The target, a DUF1330 domain-containing protein from Gammaproteobacteria, had the sequence: MKGLTQMTLGLCCAALGMSQVFAAEPTEIDMTCDREKPVIMLVAGRTLDAERMRDYAIALGSSDLYPNAQGYYLNIPRPVRILEGEPDADDVALMVRFPSECSAVNFWYDDFYQTEIKPMRLNPSAGDYVVTLYNEADLPPYMADKVGDNAYASE

The starting design, a 64-residue minibinder, had the sequence: MKRRYNPKAKELMEKIVELYEKDGDYEKIKKAVKELKEEGVNLQAFMFYMSKFFPDLYDEVLER

The two are predicted to dock like this:
Amino acid sequence: MKGLTQMTLGLCCAALGMSQVFAAEPTEIDMTCDREKPVIMLVAGRTLDAERMRDYAIALGSSDLYPNAQGYYLNIPRPVRILEGEPDADDVALMVRFPSECSAVNFWYDDFYQTEIKPMRLNPSAGDYVVTLYNEADLPPYMADKVGDNAYASE
Amino acid sequence: MKRRYNPKAKELMEKIVELYEKDGDYEKIKKAVKELKEEGVNLQAFMFYMSKFFPDLYDEVLER
């Protein structure tokens, strides 16, 4: 019965010092990354300065960042078809697959990316992007044995 | 300390942009892309944000 009393007191503390509990949660609880499950990095937003993003693309593309992290793009930038809505010409949707959360975190927090490449698209922002990581979903049973080599795979 | 850029790849990427802007010589661009593929860099990252400047070239860069 000791755990019930302790848990009740812990909940009350959150109301008194939210910054000490919730602000510290990401740094205290999950300082390690998962090494086993693949993730998808979703980059969603808008390009504001296409020429600065060109310079960023050359720097990023010629760097060792993605090869070192074993990251690769799942889509190309242009919609093949618009089924609903009116996307802006500057809208970006990019999905990147990494072999694990650790690979993606190592890519993002690499000192070279953070200090040399990422700033090329900042101050002022050359694009407004939200960048998030999601676990890759398991295949549903009806897709068993139906996912294979892409006919467009490179040599 | 390991080098963080591939300088040959960077030069090839800059050359591809220049070739496209100057005369759009698709055969020279494809040749430069073949050299670039040998460098083991992320062509997708290079092409993704440049798609506005390279319409319809993406499939040729990936050799589909």

The site combined a helical stretch of the target, from Ala50 to Pro67, with loop and strand residues including Tyr73, Ile76, Pro77, Val92 and Leu94. The binder's third helix lay across this largely hydrophobic surface, while its first helix and N-terminal loop met the target around Arg54, Ile58, Ser62 and Asp64. All structures and outcomes described here were computed, and none was measured. Each round applied substitutions to the parent, the best design up to that point.

## Round 1: A45M/F53P

Computed binding went down with A45M/F53P. In the third helix, Met45 reached target Tyr56 and Ala57 but lost Tyr66, while Pro53 gave up phenylalanine's packing against target Ala50 and Arg54. Either crowding by methionine or helix disruption by proline could have been responsible.

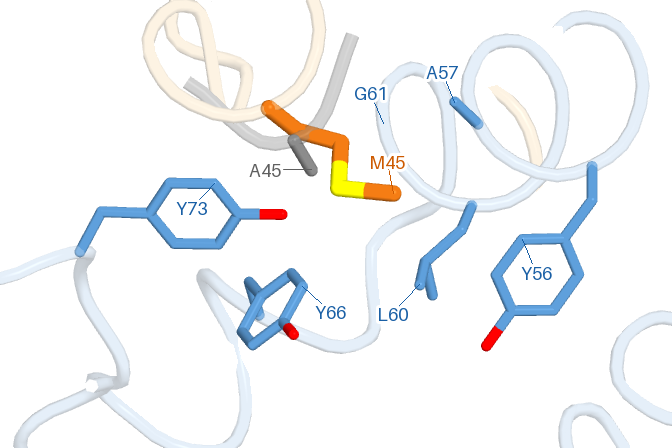
A45M beside target Tyr56, Ala57, Leu60, Tyr66 and Tyr73, with the old side chain gray, the new one orange and target residues blue. The close-ups each come from a single predicted structure, whose polar contacts are dashed; only those that persist from model to model count as bonds in the text.

## Round 2: A9S/G40V

A9S/G40V came out far behind in the prediction. Before and after, binder positions 9 and 40 only grazed target Ser62 and Pro67, respectively, so contacts did not explain the drop. Serine may have destabilized the first helix, or valine strained a loop suited to glycine.

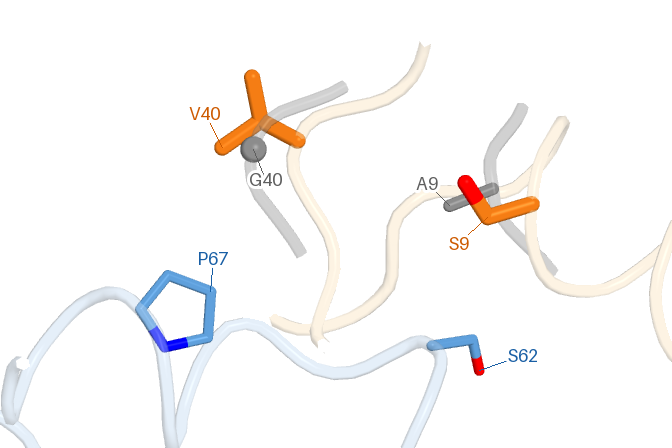
A9S/G40V with target Ser62 and Pro67.

## Round 3: N6E/K10E

Predicted affinity fell with N6E/K10E. Loop residue 6 kept its main-chain hydrogen bond to target Ser62, but Glu10 in the first helix only brushed that serine, against which lysine had packed. Added negative charge near target Asp64 may also have been unfavorable.

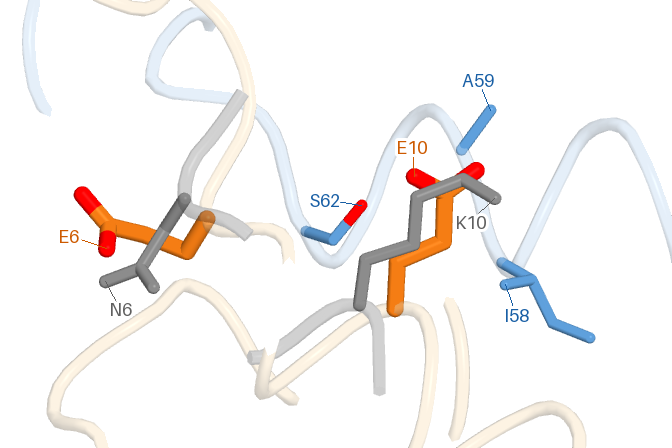
N6E/K10E near target Ile58, Ala59 and Ser62.

## Round 4: V41G

V41G left computed binding about level, and it was not kept. This loop valine had only skimmed target Gly61, Ser62 and Pro67, and glycine retained a faint contact with Gly61, suggesting that the side chain contributed little.

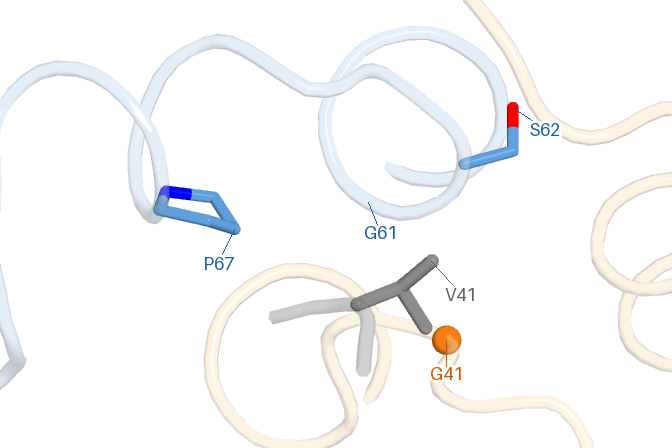
V41G alongside target Gly61, Ser62 and Pro67.

## Round 5: F53H

With F53H, predicted affinity hardly moved. Histidine stayed against target Ala50 but lost Arg54, while binder Tyr49 picked up Arg54 and a hydrogen bond to the backbone of Ala50, possibly compensating.

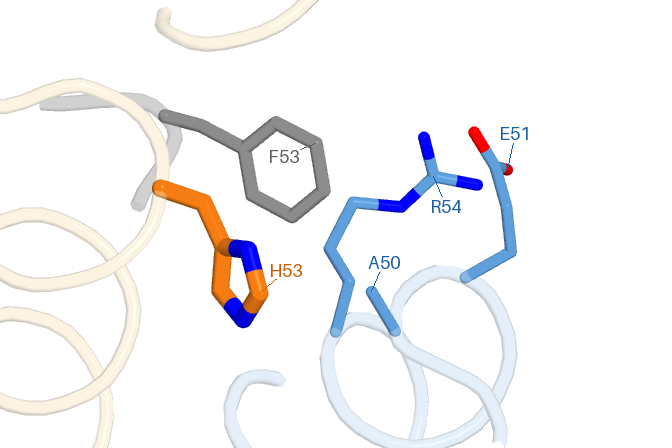
F53H with target Ala50, Glu51 and Arg54.

## Round 6: F48L

The F48L variant was expected to be a weaker binder. From the third helix, Phe48 had spanned target Tyr73, Ile76, Pro77, Val92 and Leu94, whereas leucine held only Tyr73 and Ile76. Hydrophobicity alone seemed insufficient for this patch without the ring's reach and broad face.

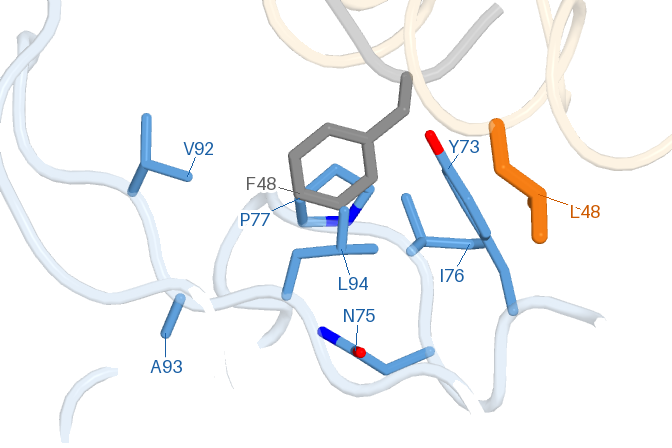
F48L among target Tyr73, Ile76, Pro77, Val92 and Leu94.

## Round 7: V17A/F53G

V17A/F53G roughly tied with the parent in the prediction. Ala17 in the first helix kept only a slight contact with target Arg54, and Gly53 made no lasting contact. Neither original side chain appeared essential at this edge of the site.

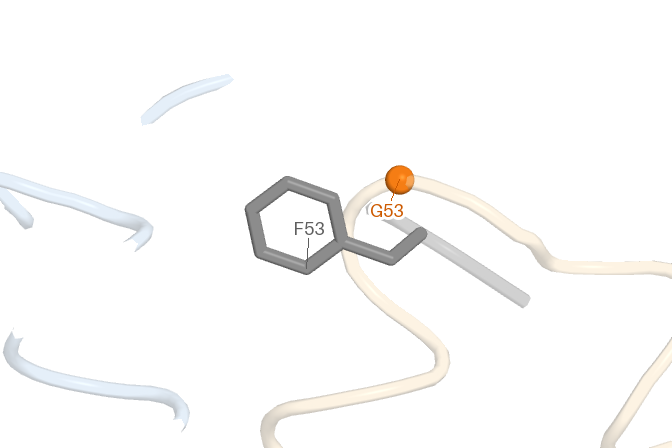
F53G, with the old binder laid onto the new pose and no target residue close enough to draw.

## Round 8: F53K/R64Y

Computed binding held steady with F53K/R64Y. Lys53 lost phenylalanine's contacts with target Ala50 and Arg54, again suggesting that they were dispensable. The binder's C-terminal residue 64 had no stable target partner as either arginine or tyrosine.

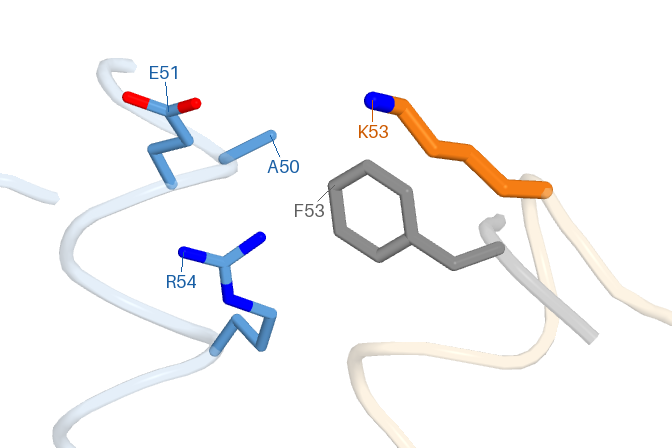
F53K near target Ala50, Glu51 and Arg54.

## Round 9: R64V

R64V made little difference to predicted affinity. The binder's terminal residue remained off the interface. A hydrogen bond from binder Gln44 to the backbone of target Tyr73 disappeared without evident cost.

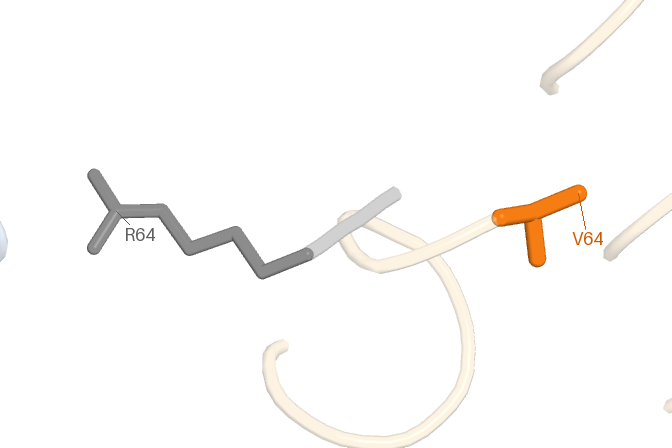
R64V, with the old binder superimposed on the new pose and no target residue near enough to show.

## Round 10: E14M/F48R

Predicted affinity fell sharply with E14M/F48R. In the first helix, Met14 rested against target Ile58 as glutamate had. Arg48 hydrogen-bonded to the backbone of target Tyr73 but lost Pro77, Val92 and Leu94. Placing a charge in this hydrophobic patch was probably costly, although this round did not separate the substitutions.

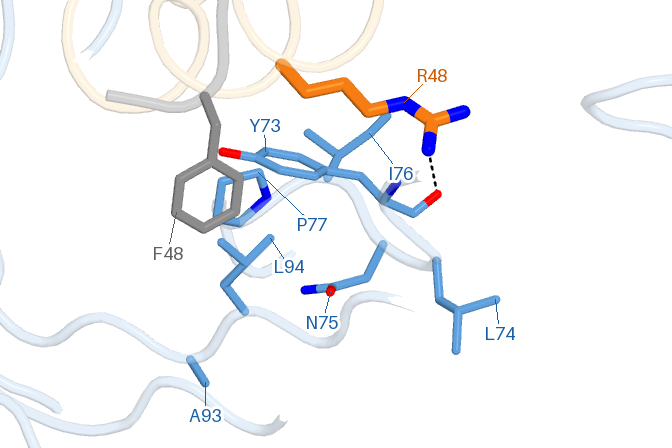
F48R with target Tyr73, Ile76, Pro77 and Leu94.

## Round 11: A45F/F48L

A45F/F48L came out behind in the prediction. Phe45 added target Tyr56 and Ala57 to alanine's contacts, while Leu48 again failed to reach target Val92 and Leu94. Since F48L alone had also lowered computed binding, the extra ring apparently did not rescue it.

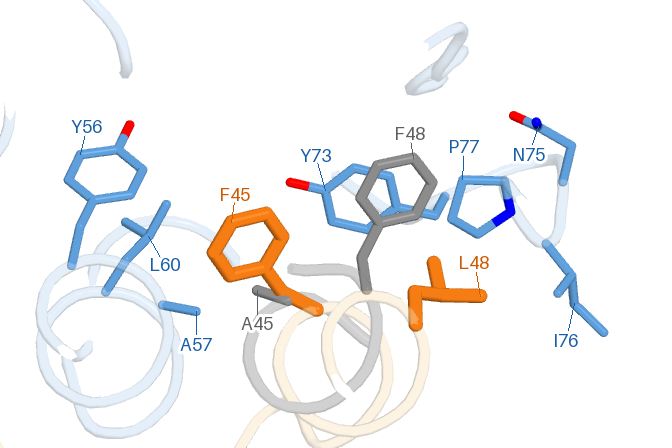
A45F/F48L among target Tyr56, Ala57, Leu60, Tyr73, Ile76 and Pro77.

## Round 12: L62I

Computed binding was essentially unchanged by L62I. Neither leucine nor its isomer engaged the target from this position in the binder's fourth helix.

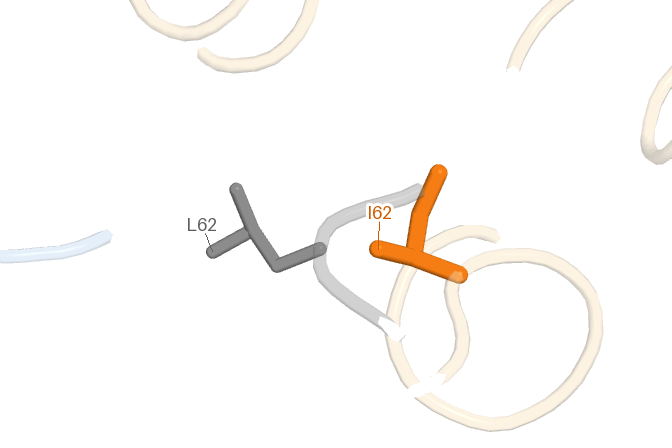
L62I, with the old binder overlaid on the new pose and no target residue within drawing range.

## Round 13: L62T

L62T was expected to bind about as well as the parent. The smaller, polar threonine also stayed clear of the target, suggesting that binder position 62 did not need a large hydrophobic side chain.

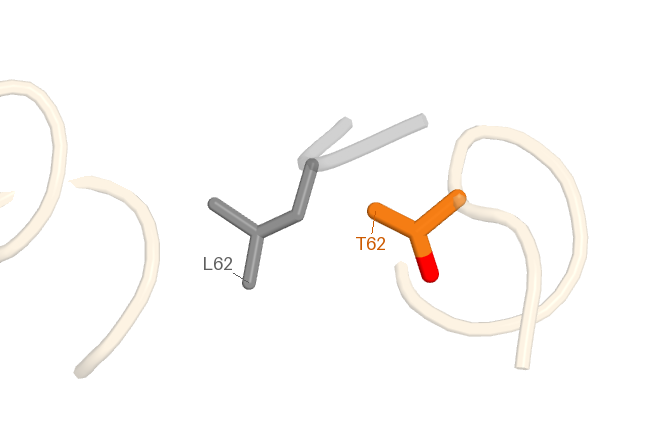
L62T, with the old binder laid onto the new pose and no target residue close enough to appear.

## Round 14: F48R

With F48R alone, predicted affinity fell. Arginine retained only target Pro77 from the patch that phenylalanine had covered, supporting a preference for a broad, uncharged ring. The drop was smaller than in round 10, hinting that E14M had added to that loss.

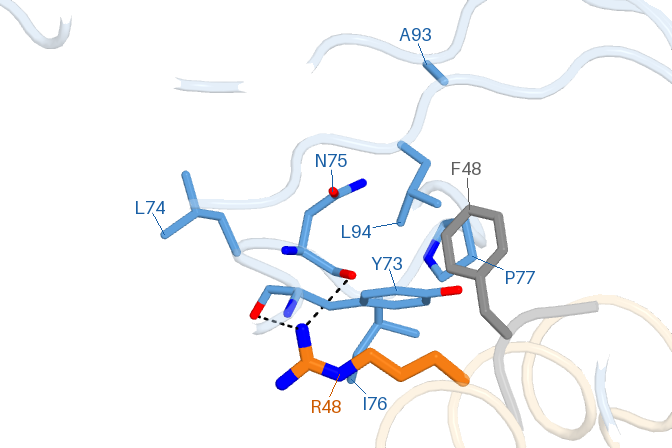
F48R beside target Tyr73, Ile76, Pro77 and Leu94.

## Round 15: E14S/F46Y

Computed binding went down for E14S/F46Y. Both binder positions had packed against target Ile58; Tyr46 in the third helix still did, but the short Ser14 scarcely reached it. Lost packing or a poorly accommodated tyrosine hydroxyl could each explain the result.

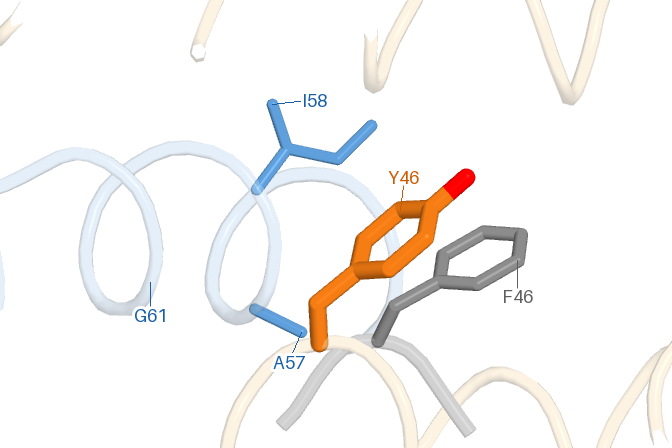
F46Y with target Ala57, Ile58 and Gly61.

## Round 16: A45P

A45P came out ahead in the prediction and replaced the starting design as the parent. Proline kept alanine's contacts with target Leu60, Tyr66 and Tyr73 and added Ala57 and Gly61. Binder Tyr49 also traded target Tyr56 for Arg54 and a hydrogen bond to the backbone of Ala50.

Position 45 lay near the start of the third helix, where proline's missing amide hydrogen usually costs little. Its compact ring plausibly filled the space while stiffening the backbone. Methionine and phenylalanine had also added contacts here, so fit may have mattered more than reach, though neither was tested alone.

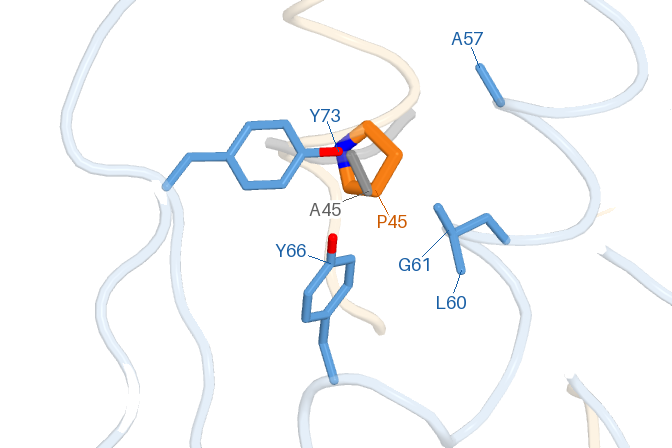
A45P among target Ala57, Leu60, Gly61, Tyr66 and Tyr73.

## Round 17: Y49Q/K52L

Adding Y49Q/K52L to the Pro45 parent raised predicted affinity, and both third-helix substitutions were carried forward. Gln49 stayed against target Met53, Arg54 and Ala57 but lost tyrosine's packing and hydrogen bond with Ala50. Leu52 kept target Pro77, giving up lysine's contacts with Asp90 and Val92 and its hydrogen bonds to the backbone of Ala89 and Asp91.

The new contacts arose elsewhere: binder Met50 met target Arg54, binder Ser51 hydrogen-bonded to target Arg78, and binder Tyr58 met target Ile76. The helix may have settled better with a slimmer residue at 49 or an uncharged one at 52, but neither could be credited alone.

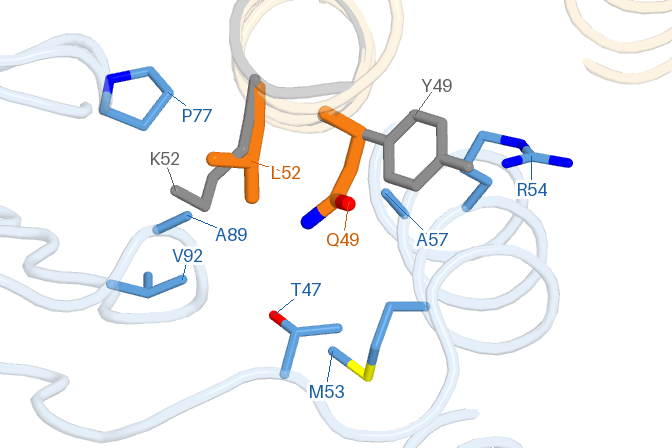
Y49Q/K52L with target Met53, Arg54, Ala57, Pro77, Ala89 and Val92.

## Round 18: S51N

S51N left computed binding about the same and was not adopted. Asparagine preserved serine's contact with target Pro77 and hydrogen bonding to Arg78, adding packing against Ile76 and Arg78 and a bond to the latter's backbone. The cost of desolvating the amide may have offset these additions.

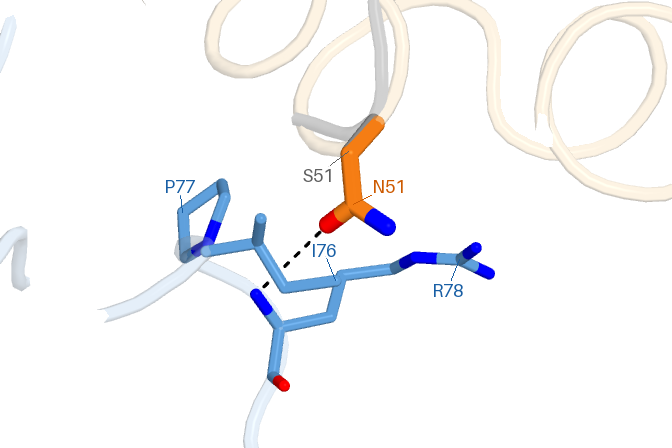
S51N beside target Ile76, Pro77 and Arg78.

## The resulting design and the target's preferences

The best design, A45P/Y49Q/K52L, was expected to be a far stronger binder than the start and had a confidently predicted interface. Its sequence was: MKRRYNPKAKELMEKIVELYEKDGDYEKIKKAVKELKEEGVNLQPFMFQMSLFFPDLYDEVLER

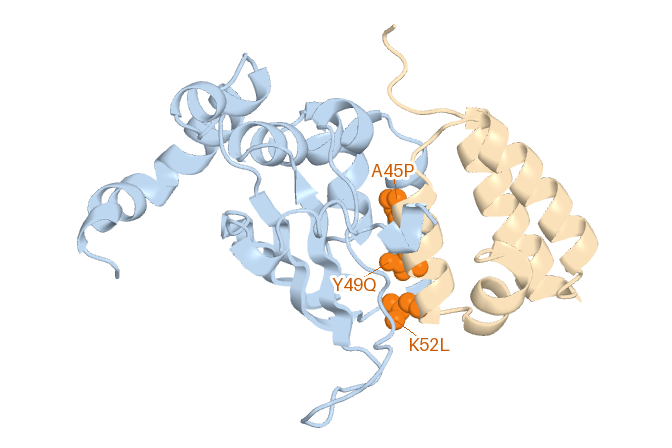
The whole final complex, with the target pale blue, the binder pale orange and the side chains of A45P/Y49Q/K52L as orange spheres.

The predictions favored an interface carried by the binder's third helix, with a compact proline at 45 against target Leu60, Tyr66 and Tyr73, and an aromatic Phe48 reaching target Val92 and Leu94. They also favored the pairing of polar Gln49 along the target helix with hydrophobic Leu52 on target Pro77. Around this core, binder Glu14 and Phe46 covered target Ile58, and salt bridges joined binder Arg4 to target Asp64 and Asp110, binder Glu21 to target Arg54, and binder Asp59 to target Arg78.

Binder positions 17, 41, 51, 62 and 64 tolerated the substitutions tried, as did 53, with the possible exception of proline. The predictions most clearly disfavored leucine or arginine at 48. They also argued against A9S/G40V, N6E/K10E, E14S/F46Y and A45M/F53P, although the responsible member of each pair remained unknown.